# Designing a nanobody against the ATP synthase F1 epsilon subunit

The target is the epsilon subunit of ATP synthase F1 from Youngiibacter.

Target sequence: MKTFKLRIVTSRGRLVKTDVESFSGYTTEGSFQILPDHSPIIAILKDTDFTYSENGVKKSIRLEGGIMKFKENRLTITAARGAAV

Starting nanobody, numbered sequentially along its chain: QVQLQESGGGLVQAGGSLRLSCAASGNTSSILYMGWYRQAPGKEREFVAGITSGGTAVADSVKGRFTISRDNAKNTVYLQMNSLKPEDTAVYYCAAWVDGSDYLYWGQGTQVTVSS

Here is the predicted structure of the unmutated complex.
Amino acid sequence: MKTFKLRIVTSRGRLVKTDVESFSGYTTEGSFQILPDHSPIIAILKDTDFTYSENGVKKSIRLEGGIMKFKENRLTITAARGAAV
Amino acid sequence: QVQLQESGGGLVQAGGSLRLSCAASGNTSSILYMGWYRQAPGKEREFVAGITSGGTAVADSVKGRFTISRDNAKNTVYLQMNSLKPEDTAVYYCAAWVDGSDYLYWGQGTQVTVSS
């Protein structure tokens, strides 16, 4: 099963660092899903819940003030606040 | 690799306006994101507004009152702050996300004080 690296960082430190099959949610431009080998993108995230699949297990995380960058099969997110849902 | 300098803070009466500026220098062609954050005494730093090549966003608490914009020729991002309230009193920080970095670059901050 193809994966990409997910890293989520807040002002309080690293919240998530793992390999995932998908990452989904909303940007200010609408809904999105990141899959392995997605083209490069940077976007400002909505303050809402995001979902990702880790080893086939669906997980959720609340992010506020988030920005995401995908490049070279790595998704990096910096957010003002975050918590597992 | 990038230096950020905020300006435009000060004391203003409630209902007034201020325009903050953040001038970027150094490796500015690698900047992917610039944004404004604020921190009031005893509170966590919070997102205020941000801008990328794909668009802008503002926090719900300031929507309709604050606007972010960019002057590409000057490598400067602005925060227009209208209808200011005492609750907007904070140190306002500019931040930039540079390609190849895992961390935001931060300015030193500018104080905004809104008196009633």

Every structure and change in binding described here is a computer prediction, not a measurement.

## Design 1: Leu32Gly/Gly50Tyr

What happens if the binder gives up a side chain in CDR1 and gains a large one in CDR2?

Prediction: Binding is greatly reduced from the starting baseline, and the model cannot place the binder reliably. Leu32 had rested against target Ile42 and Lys69, while Gly50 only grazed target Ile44. Glycine removes a hydrophobic contact and tyrosine may crowd the interface, but their effects cannot be separated.

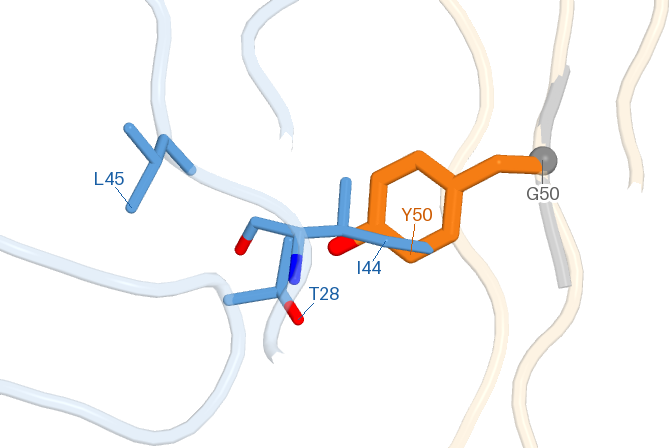
Gly50Tyr laid onto the earlier pose near target Thr28, Ile44 and Leu45, with the old side chain gray, the new one orange and target residues blue. Throughout, dashed lines are the polar contacts of just the one model drawn; the text follows the consensus of the predictions, so the two can differ.

## Design 2: Leu32Tyr

How does an aromatic ring fare at CDR1 position 32?

Prediction: Binding is reduced. Tyrosine lies against the same target residues as leucine, Ile42 and Lys69, so the contacts alone do not explain the loss. The baseline keeps Leu32.

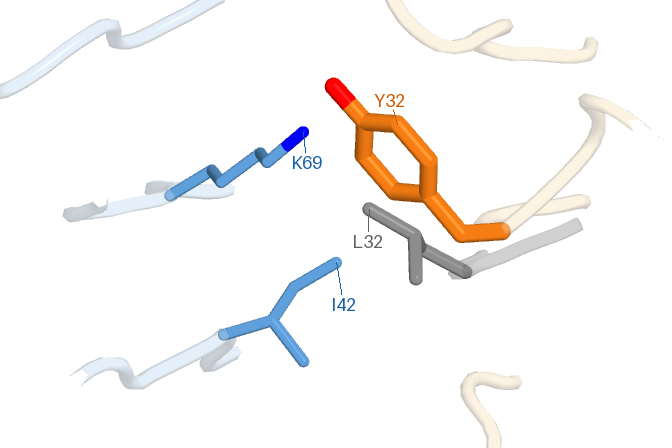
Leu32Tyr with target Ile42 and Lys69.

## Design 3: Asp102Tyr

Does it matter whether CDR3 position 102 is acidic or aromatic?

Prediction: Binding is essentially unchanged. Asp102 touches target Arg7 and forms a salt bridge with it. Tyrosine gives up the charge pairing but packs against Arg7, Val9 and Thr76, and the broader contact may compensate. Asp102 stays.

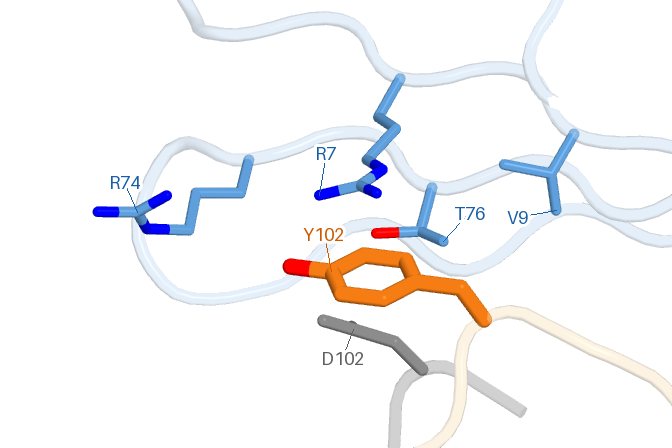
Asp102Tyr with target Arg7, Val9, Arg74 and Thr76.

## Design 4: Tyr103Arg

What does a positive charge do at the next CDR3 position?

Prediction: The replacement leaves binding about the same. Tyr103 has no consistent contact with the target, and arginine only brushes target Thr78. Neither seems to contribute much, and the baseline remains the starting design.

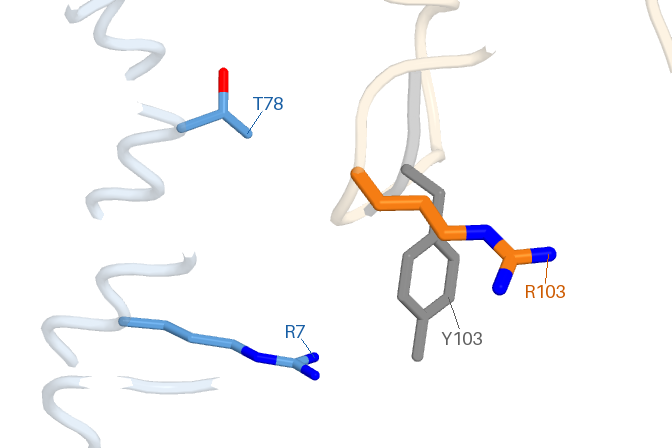
Tyr103Arg with target Arg7 and Thr78.

## Design 5: Ala57Gly

What follows from removing a single methyl group in CDR2?

Prediction: Binding is improved. Ala57 sits against target Thr28 and Ile44, which glycine touches only lightly. Elsewhere, binder Asp60 gains a salt bridge with target Lys46. A smaller, more flexible residue may let this stretch settle into a better position. Gly57 joins the baseline.

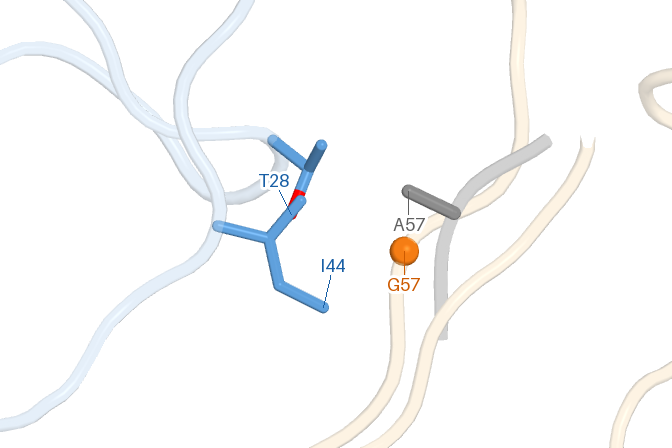
Ala57Gly with target Thr28 and Ile44.

## Design 6: Leu104Phe

How does a larger hydrophobic side chain do near the end of CDR3?

Prediction: Binding is reduced. Leu104 contacts target Thr78. Phenylalanine keeps that contact and reaches target Ile67, while binder Tyr37 now meets target Ala80. The added contacts do not account for the loss, a reminder that touching more need not mean fitting better. Leu104 is retained.

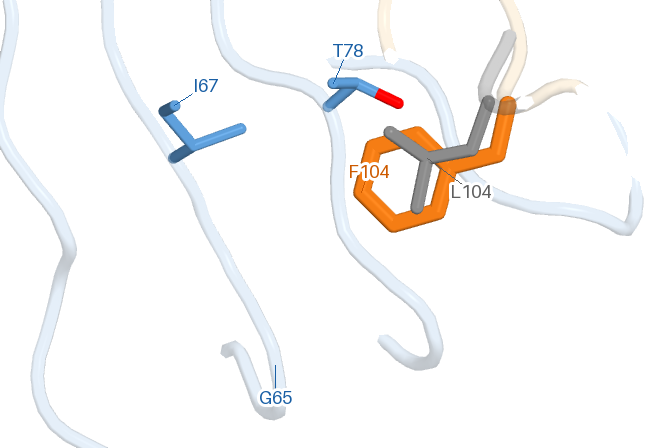
Leu104Phe with target Gly65, Ile67 and Thr78.

## Design 7: Gly54Arg

What if a CDR2 glycine becomes a long, positively charged residue?

Prediction: There is no appreciable change in binding. Gly54 makes no lasting contact, and arginine merely skims target Glu29 and Ile42. Opposite charges come close without forming a salt bridge, which may be why nothing is gained. The baseline keeps glycine.

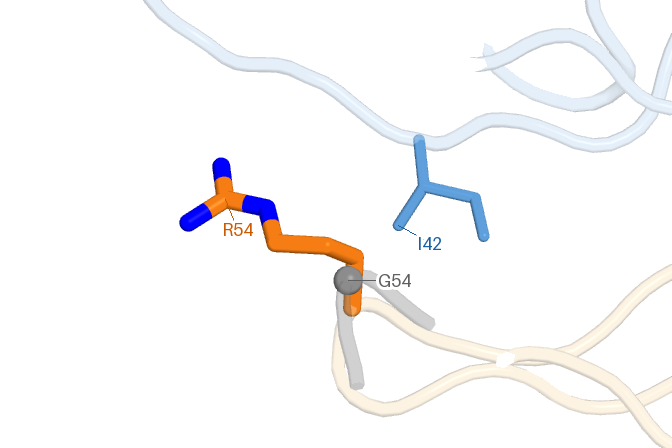
Gly54Arg with target Ile42.

## Design 8: Tyr33Asn

Can a small polar residue stand in for the tyrosine of CDR1?

Prediction: Binding is sharply reduced, and no dependable pose emerges. Tyr33 lies against target Ile44 and Ile67. Asparagine is shorter and more polar, so it probably cannot cover these hydrophobic side chains as a ring does. Tyr33 stays.

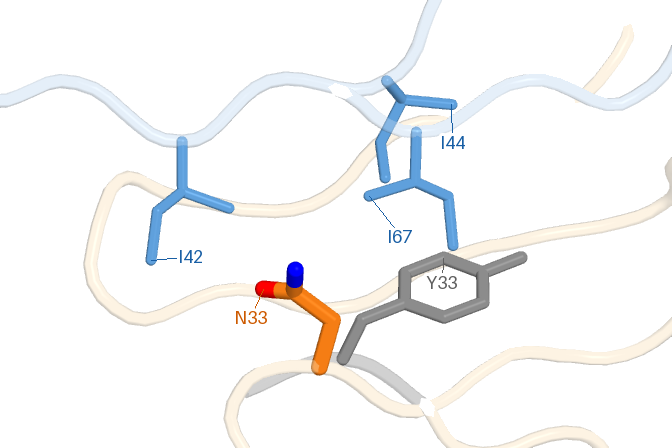
Tyr33Asn with target Ile42, Ile44 and Ile67.

## Design 9: Leu32Trp/Gly55Asn/Thr56Leu

What comes of a tryptophan in CDR1 combined with two replacements in CDR2?

Prediction: Together they reduce binding. Trp32 keeps leucine's partners, target Ile42 and Lys69. Gly55 grazed target Ile44, and Asn55 extends that faint contact to Thr28, Glu29 and Ala43. Leu56 brushes Thr28 and Ile44 as threonine did, but no longer Glu29. The extra bulk brings no new firm contact, though no single replacement can be blamed. None is kept.

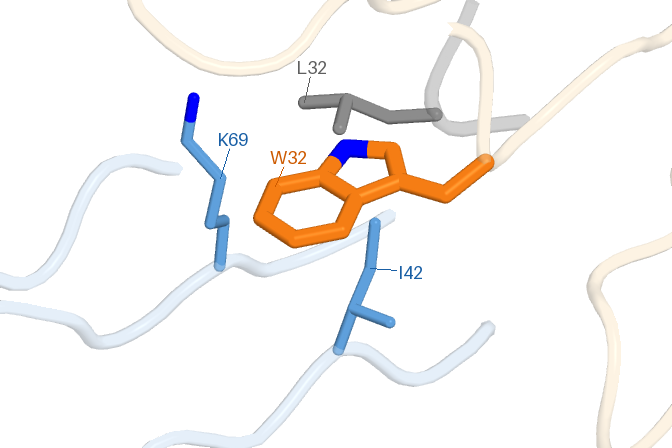
Leu32Trp with target Ile42 and Lys69.

## Design 10: Trp97Leu

What happens when the tryptophan of CDR3 shrinks to leucine?

Prediction: Binding is improved. Trp97 presses against target Ile67, Met68, Lys69, Thr76 and Thr78, whereas leucine only lightly meets Ile67 and Thr78. Binder Leu32 also loses its contact with target Ile42. These losses do not explain the gain, although the large ring may have fitted awkwardly against the target's strands. Leu97 enters the baseline.

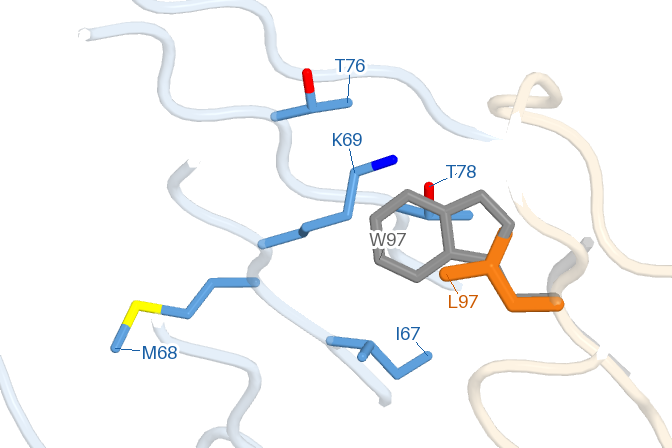
Trp97Leu with target Ile67, Met68, Lys69, Thr76 and Thr78.

## Design 11: Leu32Tyr

How does tyrosine at CDR1 position 32 behave now that the baseline carries Gly57 and Leu97?

Prediction: This time binding is about unchanged. Leu32 rests on target Lys69, while tyrosine reaches both Lys69 and Ile42, and binder Leu97 settles against target Ile67. The same replacement was costly in Design 2, so its effect depends on the rest of the binder. Perhaps the smaller residue at 97 leaves more room. Leu32 remains.

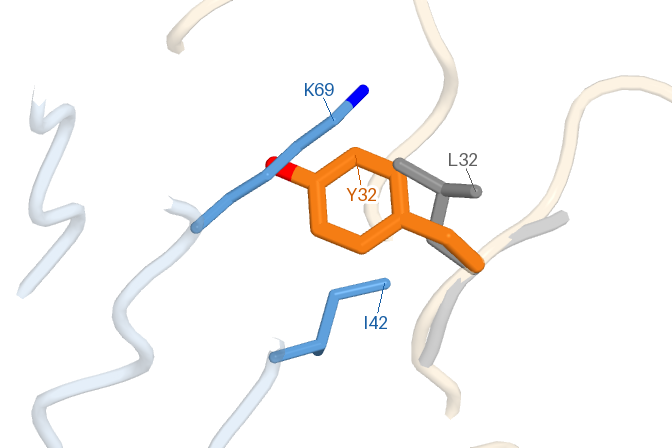
Leu32Tyr with target Ile42 and Lys69.

## Design 12: Val98Thr/Tyr103Asp

What do a hydroxyl group and a negative charge bring to CDR3?

Prediction: The pair improves binding. Neither original residue has a stable contact, nor does Asp103, but Thr98 makes a backbone hydrogen bond with target Lys69. Binder Leu32 regains target Ile42, and Leu97 packs against Lys69. In the framework, binder Glu44 trades contact with target Arg81 for a salt bridge with Arg12. Binder Phe47 and Thr52 release target Ile44 and Ile42, respectively.

A more polar, acidic loop plausibly suits this lysine- and arginine-rich surface, but neither replacement can take the credit alone. Both are carried forward.

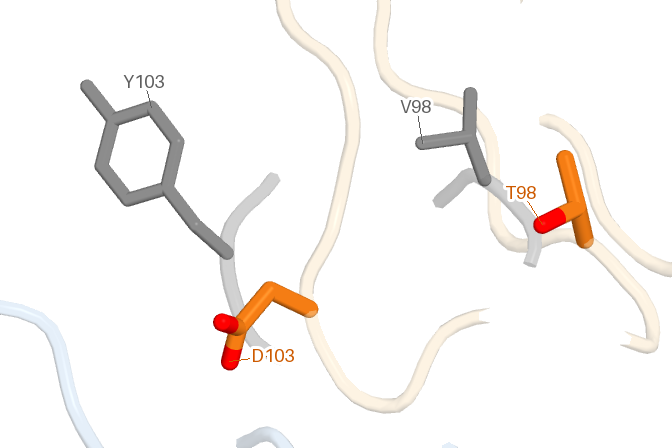
Tyr103Asp and Val98Thr, with no target residue near enough to be drawn.

## Design 13: Leu32Trp

What does tryptophan alone do at CDR1 position 32?

Prediction: Binding is greatly reduced, and the pose shifts. Leu32 sat on target Ile42, but tryptophan lies against Ile67, Met68 and Lys69. Binder Tyr33 and Thr52 both leave target Ile44, picking up Thr78 and Ile42, respectively. Binder Leu97 loses target Lys69, which gains a salt bridge with binder Asp99. The bulky ring seems to pull the binder away from its hold on Ile44. The baseline stands.

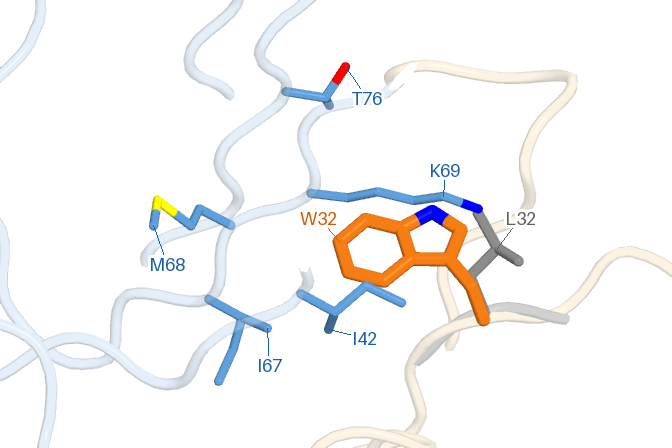
Leu32Trp, with the old binder laid onto the new pose, near target Ile42, Ile67, Met68, Lys69 and Thr76.

## Design 14: Leu32Asn/Tyr33Phe/Thr52Gly

How does the binder respond to two replacements in CDR1 and the loss of a CDR2 side chain?

Prediction: A large reduction in binding follows. Asn32 still meets target Ile42, and Phe33 adds Ile42 to tyrosine's partners, Ile44 and Ile67. Thr52 had packed against Ile44, but glycine only grazes Ile42. Binder Asp102 loses a salt bridge with target Lys69, while framework Tyr37, Glu44 and Phe47 gain contacts with target Ile67, Arg81 and Ile44, respectively.

The cost could come from a polar amide on a hydrophobic surface, the missing tyrosine hydroxyl or the missing threonine side chain. All three replacements are dropped.

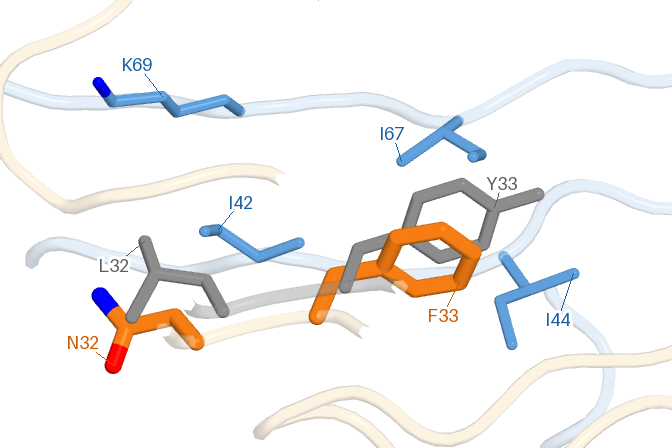
Tyr33Phe and Leu32Asn with target Ile42, Ile44, Ile67 and Lys69.

## Design 15: Gly54Arg/Gly55Ser/Val58Tyr

What happens when arginine at 54 arrives with two other CDR2 replacements?

Prediction: Binding is improved. Gly54 only brushed target Glu29, and Arg54 forms a salt bridge with it. Ser55 packs against Glu29, where glycine had skimmed Glu29 and Ile44. Position 58 has no regular contact before or after. Arginine alone made no difference on the earlier baseline of Design 7, so its new neighbors or the intervening changes may help align the charges. All three replacements join the baseline.

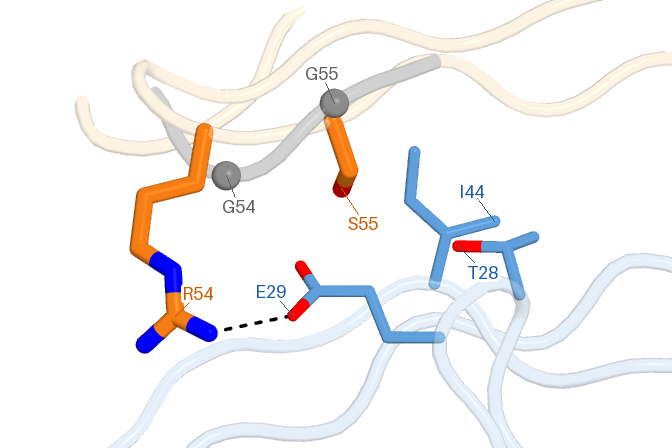
Gly55Ser and Gly54Arg with target Thr28, Glu29 and Ile44.

## Design 16: Tyr33Lys/Ser55Thr/Asp103Thr

What results from a lysine in CDR1 plus a threonine in each of CDR2 and CDR3?

Prediction: Binding is severely reduced, with no trustworthy pose. In the baseline, Tyr33 covers target Ile44 and Ile67, Ser55 meets Glu29, and Asp103 now has a salt bridge with target Arg7. Lysine would bring a charge to a hydrophobic patch, Thr55 adds a methyl group, and Thr103 cannot pair charges. Design 8 makes the loss of Tyr33 a likely contributor, though it is not isolated here. The baseline is kept.

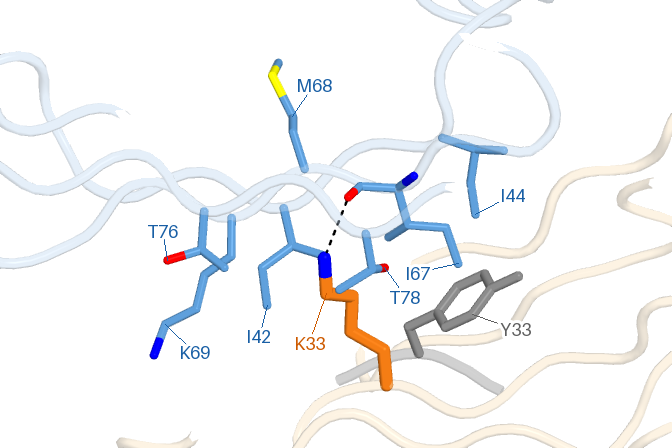
Tyr33Lys with target Ile42, Ile44, Ile67, Met68, Lys69, Thr76 and Thr78.

## The best design

Design 15 is the best overall, with a confidently modelled interface and predicted binding greatly improved over the start. It carries Gly54Arg/Gly55Ser/Ala57Gly/Val58Tyr/Trp97Leu/Val98Thr/Tyr103Asp.

Final sequence: QVQLQESGGGLVQAGGSLRLSCAASGNTSSILYMGWYRQAPGKEREFVAGITSRSTGYADSVKGRFTISRDNAKNTVYLQMNSLKPEDTAVYYCAALTDGSDDLYWGQGTQVTVSS

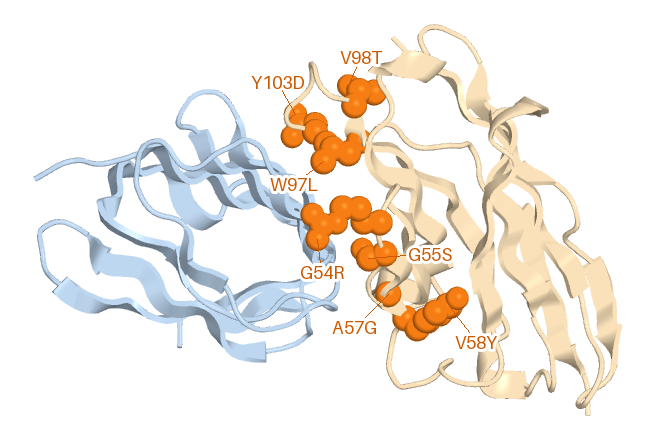
The final complex, with the target pale blue, the binder pale orange and side chains that differ from the start as orange spheres.

## What this target wants

The predictions favor a snug cover over the target's strand residues Ile42, Ile44 and Ile67. Binder Tyr33 supplies an aromatic ring, flanked by medium-sized Leu32 and compact Thr52. Framework Phe47 rests on target Gly65 and Leu104 on target Thr78, while positions 57 and 97 do better with glycine and leucine than with their larger originals.

Around that patch, the modelled interface pairs complementary charges. In CDR3, binder Asp99, Asp102 and Asp103 form salt bridges with target Lys71, Arg74 and Arg7, respectively, and Thr98, Asp99 and Ser101 make backbone hydrogen bonds with target Lys69. Binder Glu44 pairs with target Arg12, while Arg54 and Ser55 engage target Glu29. Several of these residues arrived in groups, so their individual worth is uncertain.

The predictions argue against replacing Tyr33 with a small polar or charged residue, and against tryptophan at 32 or 97 and phenylalanine at 104. On this surface, they favor modest hydrophobic side chains around Tyr33 and matching charges nearby over added bulk.